The surface this nanobody covers combines a helix, the loop that follows it and a nearby strand of the target, an archaeal class I SAM-dependent methyltransferase. All structures here are models, and every effect on binding is an estimate that no experiment has checked.

Target: MDYDIIFNSYNSLHEEEQLKKLDLISAFLKVNKSDKLLDIGSGTGISTDFFDCFSVGIDPSFNMLRLSKGYRINAFAESLPFKDNSFDIILALTSIHNFNNVDLAIEEIKRISKTNSKIVITLLKKSPKFSSIKKKLLSNFKFKTLEEERDVIFYKI

Starting nanobody: EVQLQESGGGLVQAGGSLRLSCAASGSDFRLLIFGWYRQAPGKQREVVAVISIAGGTAYVDSVKGRFTISRDNAKNTVYLQMNSLKPEDTAVYYCNVREFGDQDGEEWGKGTLVTVSS

Predicted structure:
Amino acid sequence: MDYDIIFNSYNSLHEEEQLKKLDLISAFLKVNKSDKLLDIGSGTGISTDFFDCFSVGIDPSFNMLRLSKGYRINAFAESLPFKDNSFDIILALTSIHNFNNVDLAIEEIKRISKTNSKIVITLLKKSPKFSSIKKKLLSNFKFKTLEEERDVIFYKI
Amino acid sequence: EVQLQESGGGLVQAGGSLRLSCAASGSDFRLLIFGWYRQAPGKQREVVAVISIAGGTAYVDSVKGRFTISRDNAKNTVYLQMNSLKPEDTAVYYCNVREFGDQDGEEWGKGTLVTVSS
């Protein structure tokens, strides 16, 4: 990701906010070229394509996936079309509050994650589901947290 | 390769303030992503605050509202303003840098000791 890409994306509010979070996450998330990354709720694919590794984006919206490039799958987080222990890195940026069943999605994340996987999930502070989702995340993972302008970042690295 | 020089640590009484500085050279400062980490005796190193290229910031909950990370591109320096210090803030503080777009371009400072007496 170079300087021109960041500046060009400032023309879209949604892209700008996603890039700000990714920029912050890159301060503590180390990604190797050999890593396999899953981006849950990938939308237009900005977060999927941000890191230099093999990556797959999933989103239940065909319209959002049509706007993206790369490896994309139309799927729900509650039923991930991947084998057990497939991914080194899991991202879910500002997407978990939109999942139909957070408990099932968490079980799927655990299933497809490799041993010692890195997981980064961000949760919108203004979501009406904030407290319930935060409780589920902290009870299921040994996450550390950072707070930024709009979201709390839950991470295990 | 980026070179980091930290300063500003020391001994301070609880309720006091300190300002840590991290001067960076050897790369385009505007393309550097910075963080402050700390390590208390017997504990793992933890992230305290991060600042992105665009100036966005994030903080660990225990320092939110008391610590402020900032950057001055004209001086090639990142700061951590630490107010309302508590004995629990006693640790060695480390500056960390990563180059945007270079996944192997991470460097650490040598650390600066902050001691907060009760």

Numbering runs sequentially along each chain, without an antibody scheme. At the start, the binder's CDR2 lies against target helix residues D23, L24 and A27 and strand residue E147, while CDR3 reaches target K30 and V31. Each trial mutates the parent, the best design so far.

Q: What happens with L to V at position 31, in CDR1?

A: Predicted binding is unchanged, and the parent stays. Leucine rests against target Y3, which the shorter valine only grazes, so this contact seems to matter little.

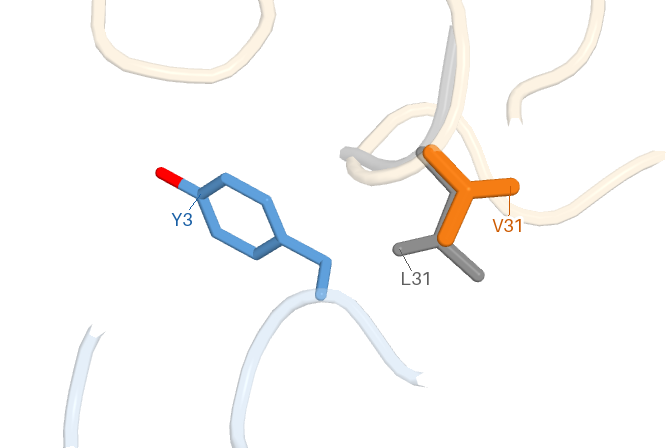
L to V at 31 beside target Y3, with the old side chain gray, the new orange and target residues blue. Only one of the repeated predictions is pictured each time, with dashes for its possible hydrogen bonds; the text goes by what most predictions agree on, which may be fewer bonds.

Q: What about T to I at position 57 with A to P at 58, in CDR2?

A: The pair is expected to hurt badly and is dropped. Binder T57 only skims the target, while A58 nestles against target L24 and E148. The variant has no reliable pose. Proline may distort the backbone, but the mutations are not separated.

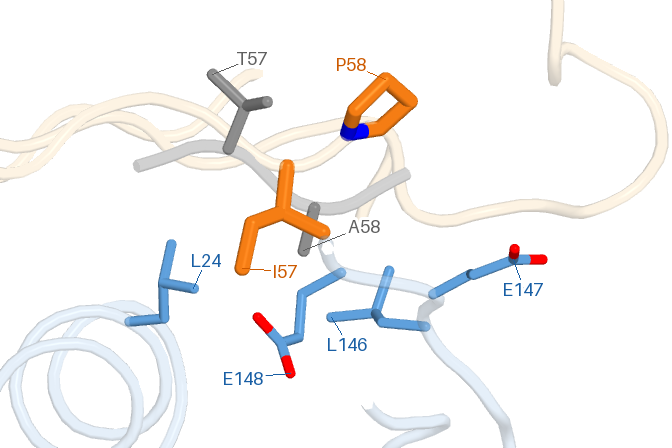
The mutations at 57 and 58, overlaid on the parent's pose near target L24 and E148.

Q: And G to Y at position 56, in CDR2, with E to D at 106, in CDR3?

A: Predicted binding is improved, making this the parent. Glycine hardly reaches target L24, whereas tyrosine lies against both L24 and K20, whose hydrocarbon portions suit a ring. Binder Q103 gains a backbone hydrogen bond to target V31, though I53 loses its bond to target D23. Neither residue at 106 makes lasting contact, so tyrosine is the likelier cause, without being isolated.

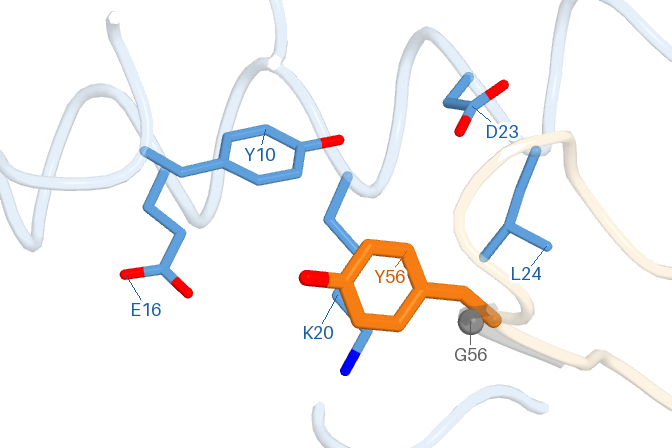
G to Y at 56 near target K20, D23 and L24.

Q: How do S to K at position 52 and I to V at 53 fare in CDR2?

A: By the model, this variant is far less likely to bind, and the parent stands. Serine hydrogen-bonds to target D23, and isoleucine touches target Y3 and F7. No dependable pose remains. Lysine complements aspartate in charge but may be too long here.

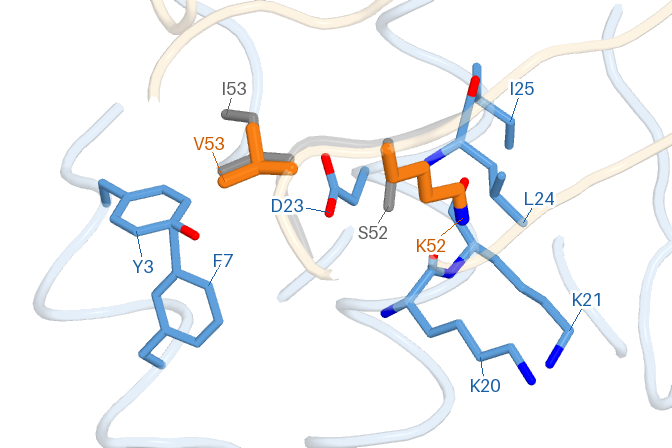
The mutations at 52 and 53, overlaid on the parent's pose near target Y3, F7 and D23.

Q: What follows from F to R at position 100 and Q to L at 103, in CDR3?

A: Predicted binding holds level, so neither is kept. Position 100 trades contact with target M1, Y3 and I6 for a salt bridge to D23 and contact with F50. Leucine cannot make glutamine's side-chain hydrogen bonds, and it leaves target V31 and D52 for K33. Gains and losses may cancel.

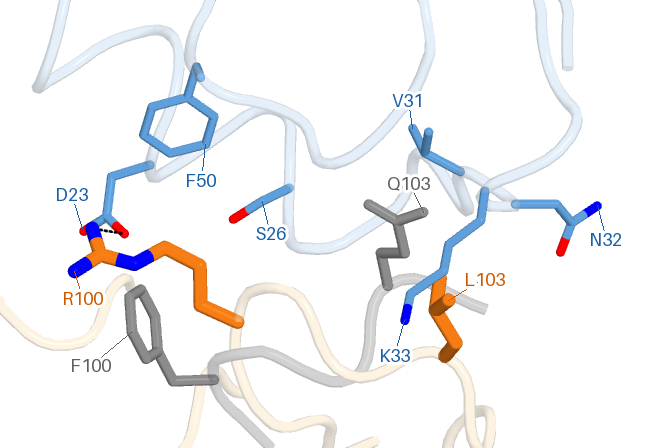
The mutations at 100 and 103 near target D23, V31 and K33, with the old binder overlaid on the new pose.

Q: What of S to H at position 52 with A to I at 54?

A: Predicted binding is sharply reduced, and both are discarded. Serine's bond to target D23 is again at stake, while alanine only brushes target Y3, F7 and D23. The model finds no convincing pose. Crowding at 52 would fit both trials there, though each includes another mutation.

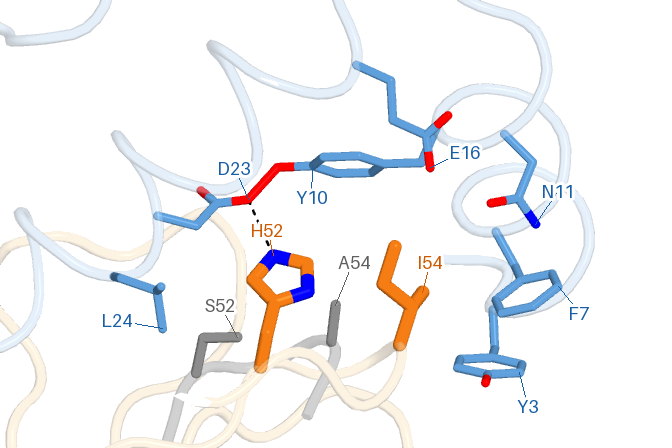
The mutations at 52 and 54 near target Y3, F7 and D23.

Q: Suppose we make A to L at position 54 and T to Y at 57?

A: The variant is about as likely to bind, by the model, and the parent remains. Like their predecessors, leucine just grazes target D23 and tyrosine skims target L24, E147 and E148. Both positions appear to have room for bulk.

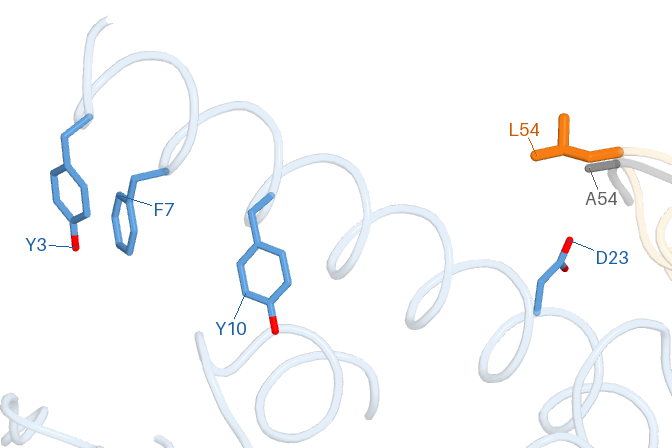
A to L at 54 near target Y3, F7 and D23.

Q: What about A to G at position 54 with F to Q at 100?

A: Together they are expected to help, and both enter the parent. Neither new residue touches the target consistently. Phenylalanine's contacts with target M1, Y3 and I6 disappear, as does binder S52's hydrogen bond to target D23. The contacts do not explain this gain.

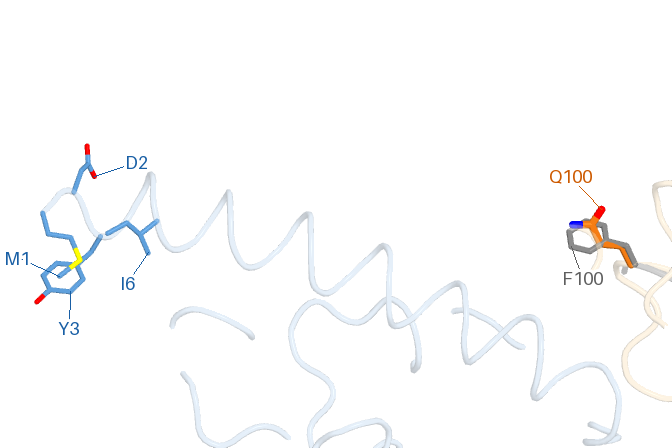
F to Q at 100 near target M1, Y3 and I6.

Q: What does A to V at position 58 do alone?

A: It greatly reduces predicted binding and is set aside. Alanine fits against target L24 and E148, but valine yields no trustworthy pose. Its branched side chain probably needs more space than exists between helix and strand.

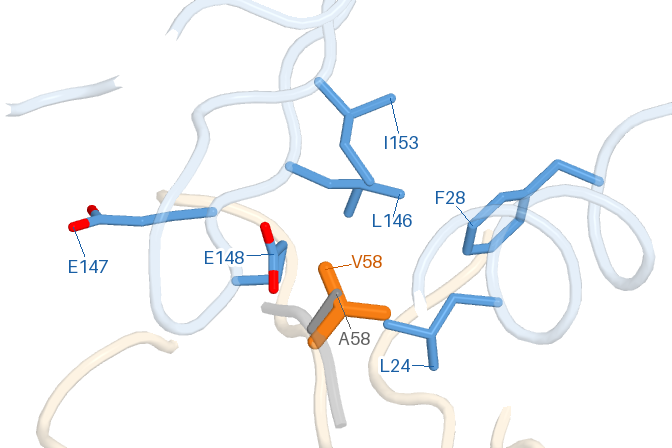
A to V at 58 among target L24, L146 and E148.

Q: And A to N at position 58?

A: This is expected to hurt severely, so alanine stays. Its fit against target L24 and E148 again gives way to an uncertain pose. A polar replacement fares like a greasy one, suggesting that size is the problem.

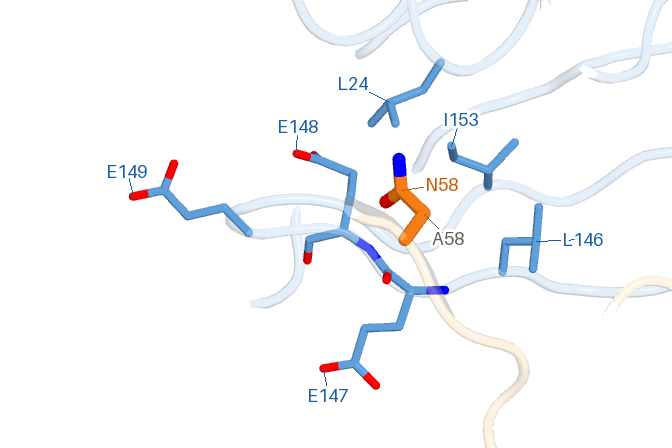
A to N at 58, overlaid on the parent's pose near target L24 and E148.

Q: What comes of Y to F at position 59, in CDR2?

A: The model predicts no real change in binding, and tyrosine is retained. Both residues hydrogen-bond to target E147, backbone to backbone, which needs no side-chain hydroxyl.

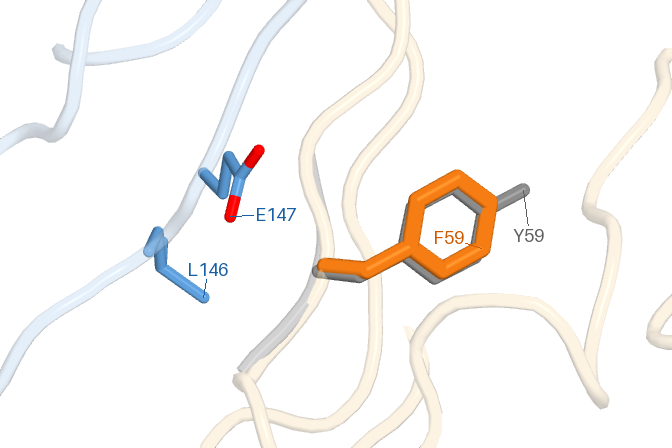
Y to F at 59 beside target L146 and E147.

Q: How about R to I at position 98 with Q to L at 103, in CDR3?

A: Predicted binding falls steeply, leaving the parent in place. Arginine hydrogen-bonds to the backbone of target S26 and L29 and lies along K30, while isoleucine rests only on A27. Leucine gives up glutamine's bonds to target V31 and D52. Since an earlier pair tolerated that leucine, suspicion falls on losing arginine, though this is not isolated.

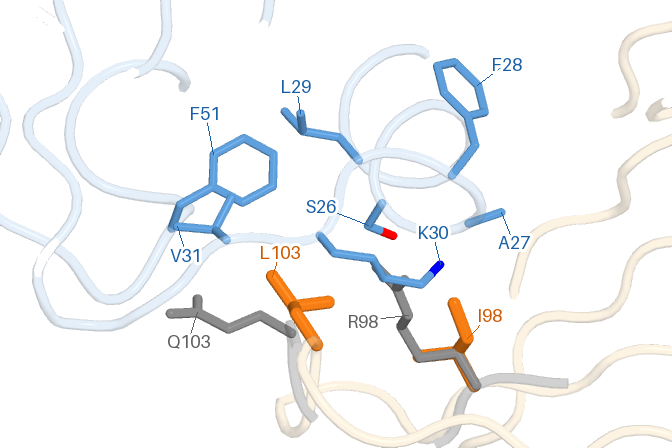
The mutations at 98 and 103 near target S26, L29, K30 and V31.

Q: What happens with N to D at position 96, in CDR3?

A: The design becomes much less likely to bind, by the model, and is not kept. Either residue scarcely meets target A27, yet binder R98 loses contact with target K30, and Q103 loses its backbone-to-backbone bond with target V31. The new charge may unsettle CDR3 indirectly.

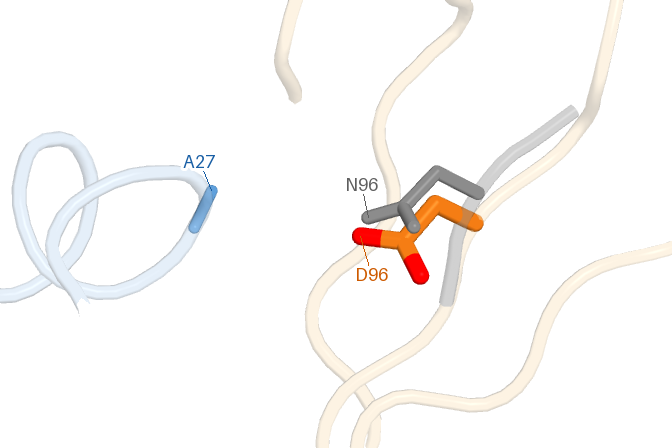
N to D at 96 near target A27.

Q: And I to Y at position 33, in CDR1?

A: Predicted binding is improved, and this becomes the parent. Isoleucine rests on target A27 alone, whereas tyrosine spans D23, S26 and A27 and hydrogen-bonds to D23. A ring tipped with a hydroxyl seems well matched to this partly polar helix face. Binder S52 and G54 also gain bonds to target D23, although R98 loses its bonds to the target backbone.

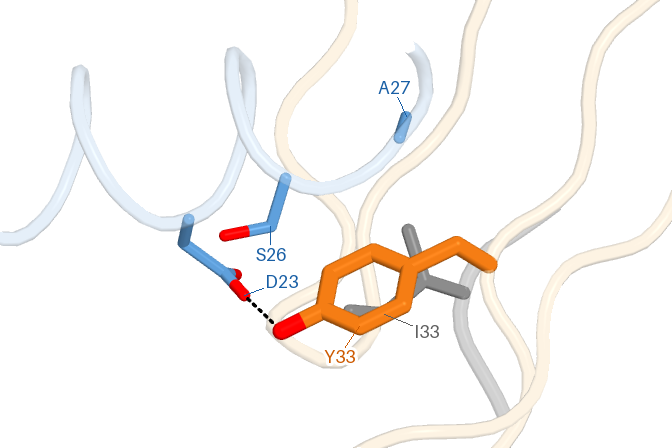
I to Y at 33 against target D23, S26 and A27.

Q: What of G to R at position 54 with Q to Y at 103?

A: Predicted binding stays about the same, so the parent is kept. Arginine preserves the backbone bond to target D23 and adds a salt bridge. Tyrosine abandons glutamine's contacts with target K30, V31 and K33, perhaps offsetting that addition.

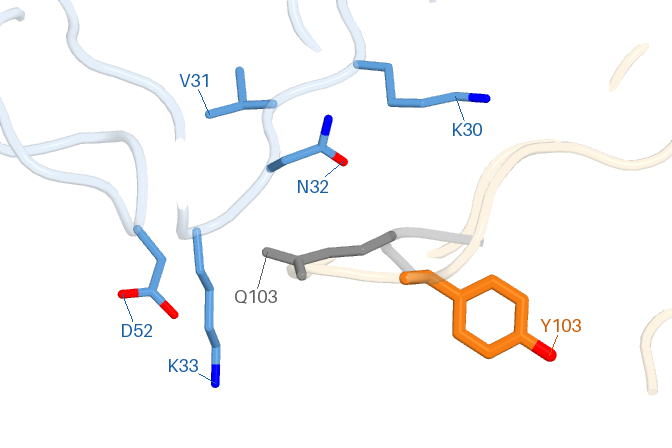
Q to Y at 103 near target K30, V31 and K33.

Q: What about F to L at position 34, in CDR1, with A to R at 58?

A: The combination is expected to hurt greatly and is dropped. Phenylalanine hardly touches target A27, alanine sits against target E148, and the variant has no credible pose. Crowding at 58 fits the earlier trials, though changing 34 could also disturb the nanobody's core.

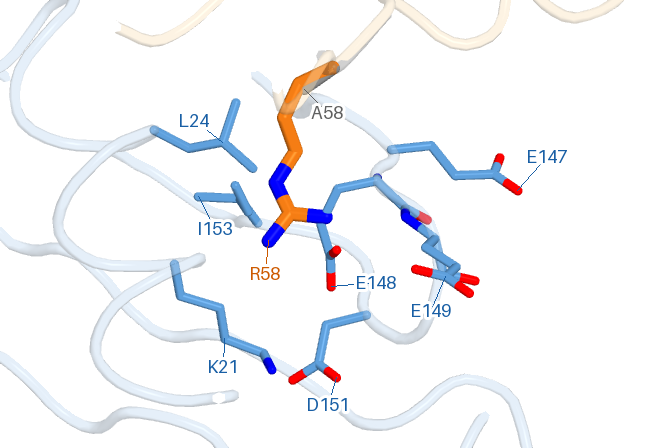
A to R at 58, overlaid on the parent's pose near target L24 and E148.

The best design carries Y33, G54, Y56, Q100 and D106. It has a confidently modeled interface and is far more likely to bind than the start, by the model.

Final nanobody: EVQLQESGGGLVQAGGSLRLSCAASGSDFRLLYFGWYRQAPGKQREVVAVISIGGYTAYVDSVKGRFTISRDNAKNTVYLQMNSLKPEDTAVYYCNVREQGDQDGDEWGKGTLVTVSS

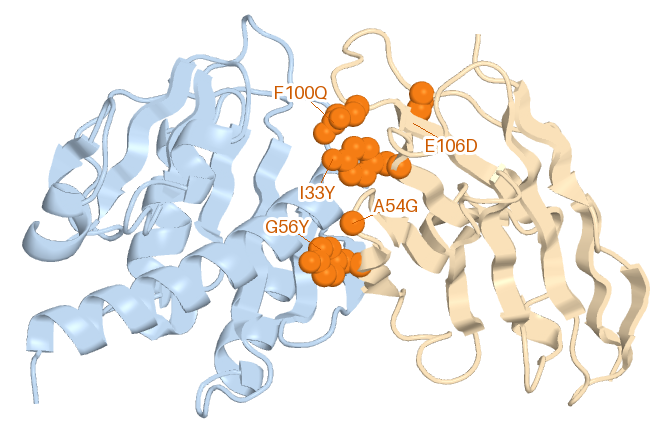
The final complex, with the target pale blue, the binder pale orange and side chains that differ from the start as orange spheres.

The predictions favor a binder that covers the target helix with tyrosines at 33 and 56 and offers target D23 hydrogen bonds from Y33, a small serine at 52 and the backbone at 54. Along the target strand, they favor alanine at binder position 58 and a backbone bond from 59 to target E147, supported by binder V47 and V50 on target L146 and a salt bridge from binder K64 to E147. Binder R98 and Q103 hold the target loop, with 103 appearing more replaceable. The predictions argue against anything larger than alanine at 58, against aspartate at 96 and, less certainly, against bulk at 52 or losing arginine at 98.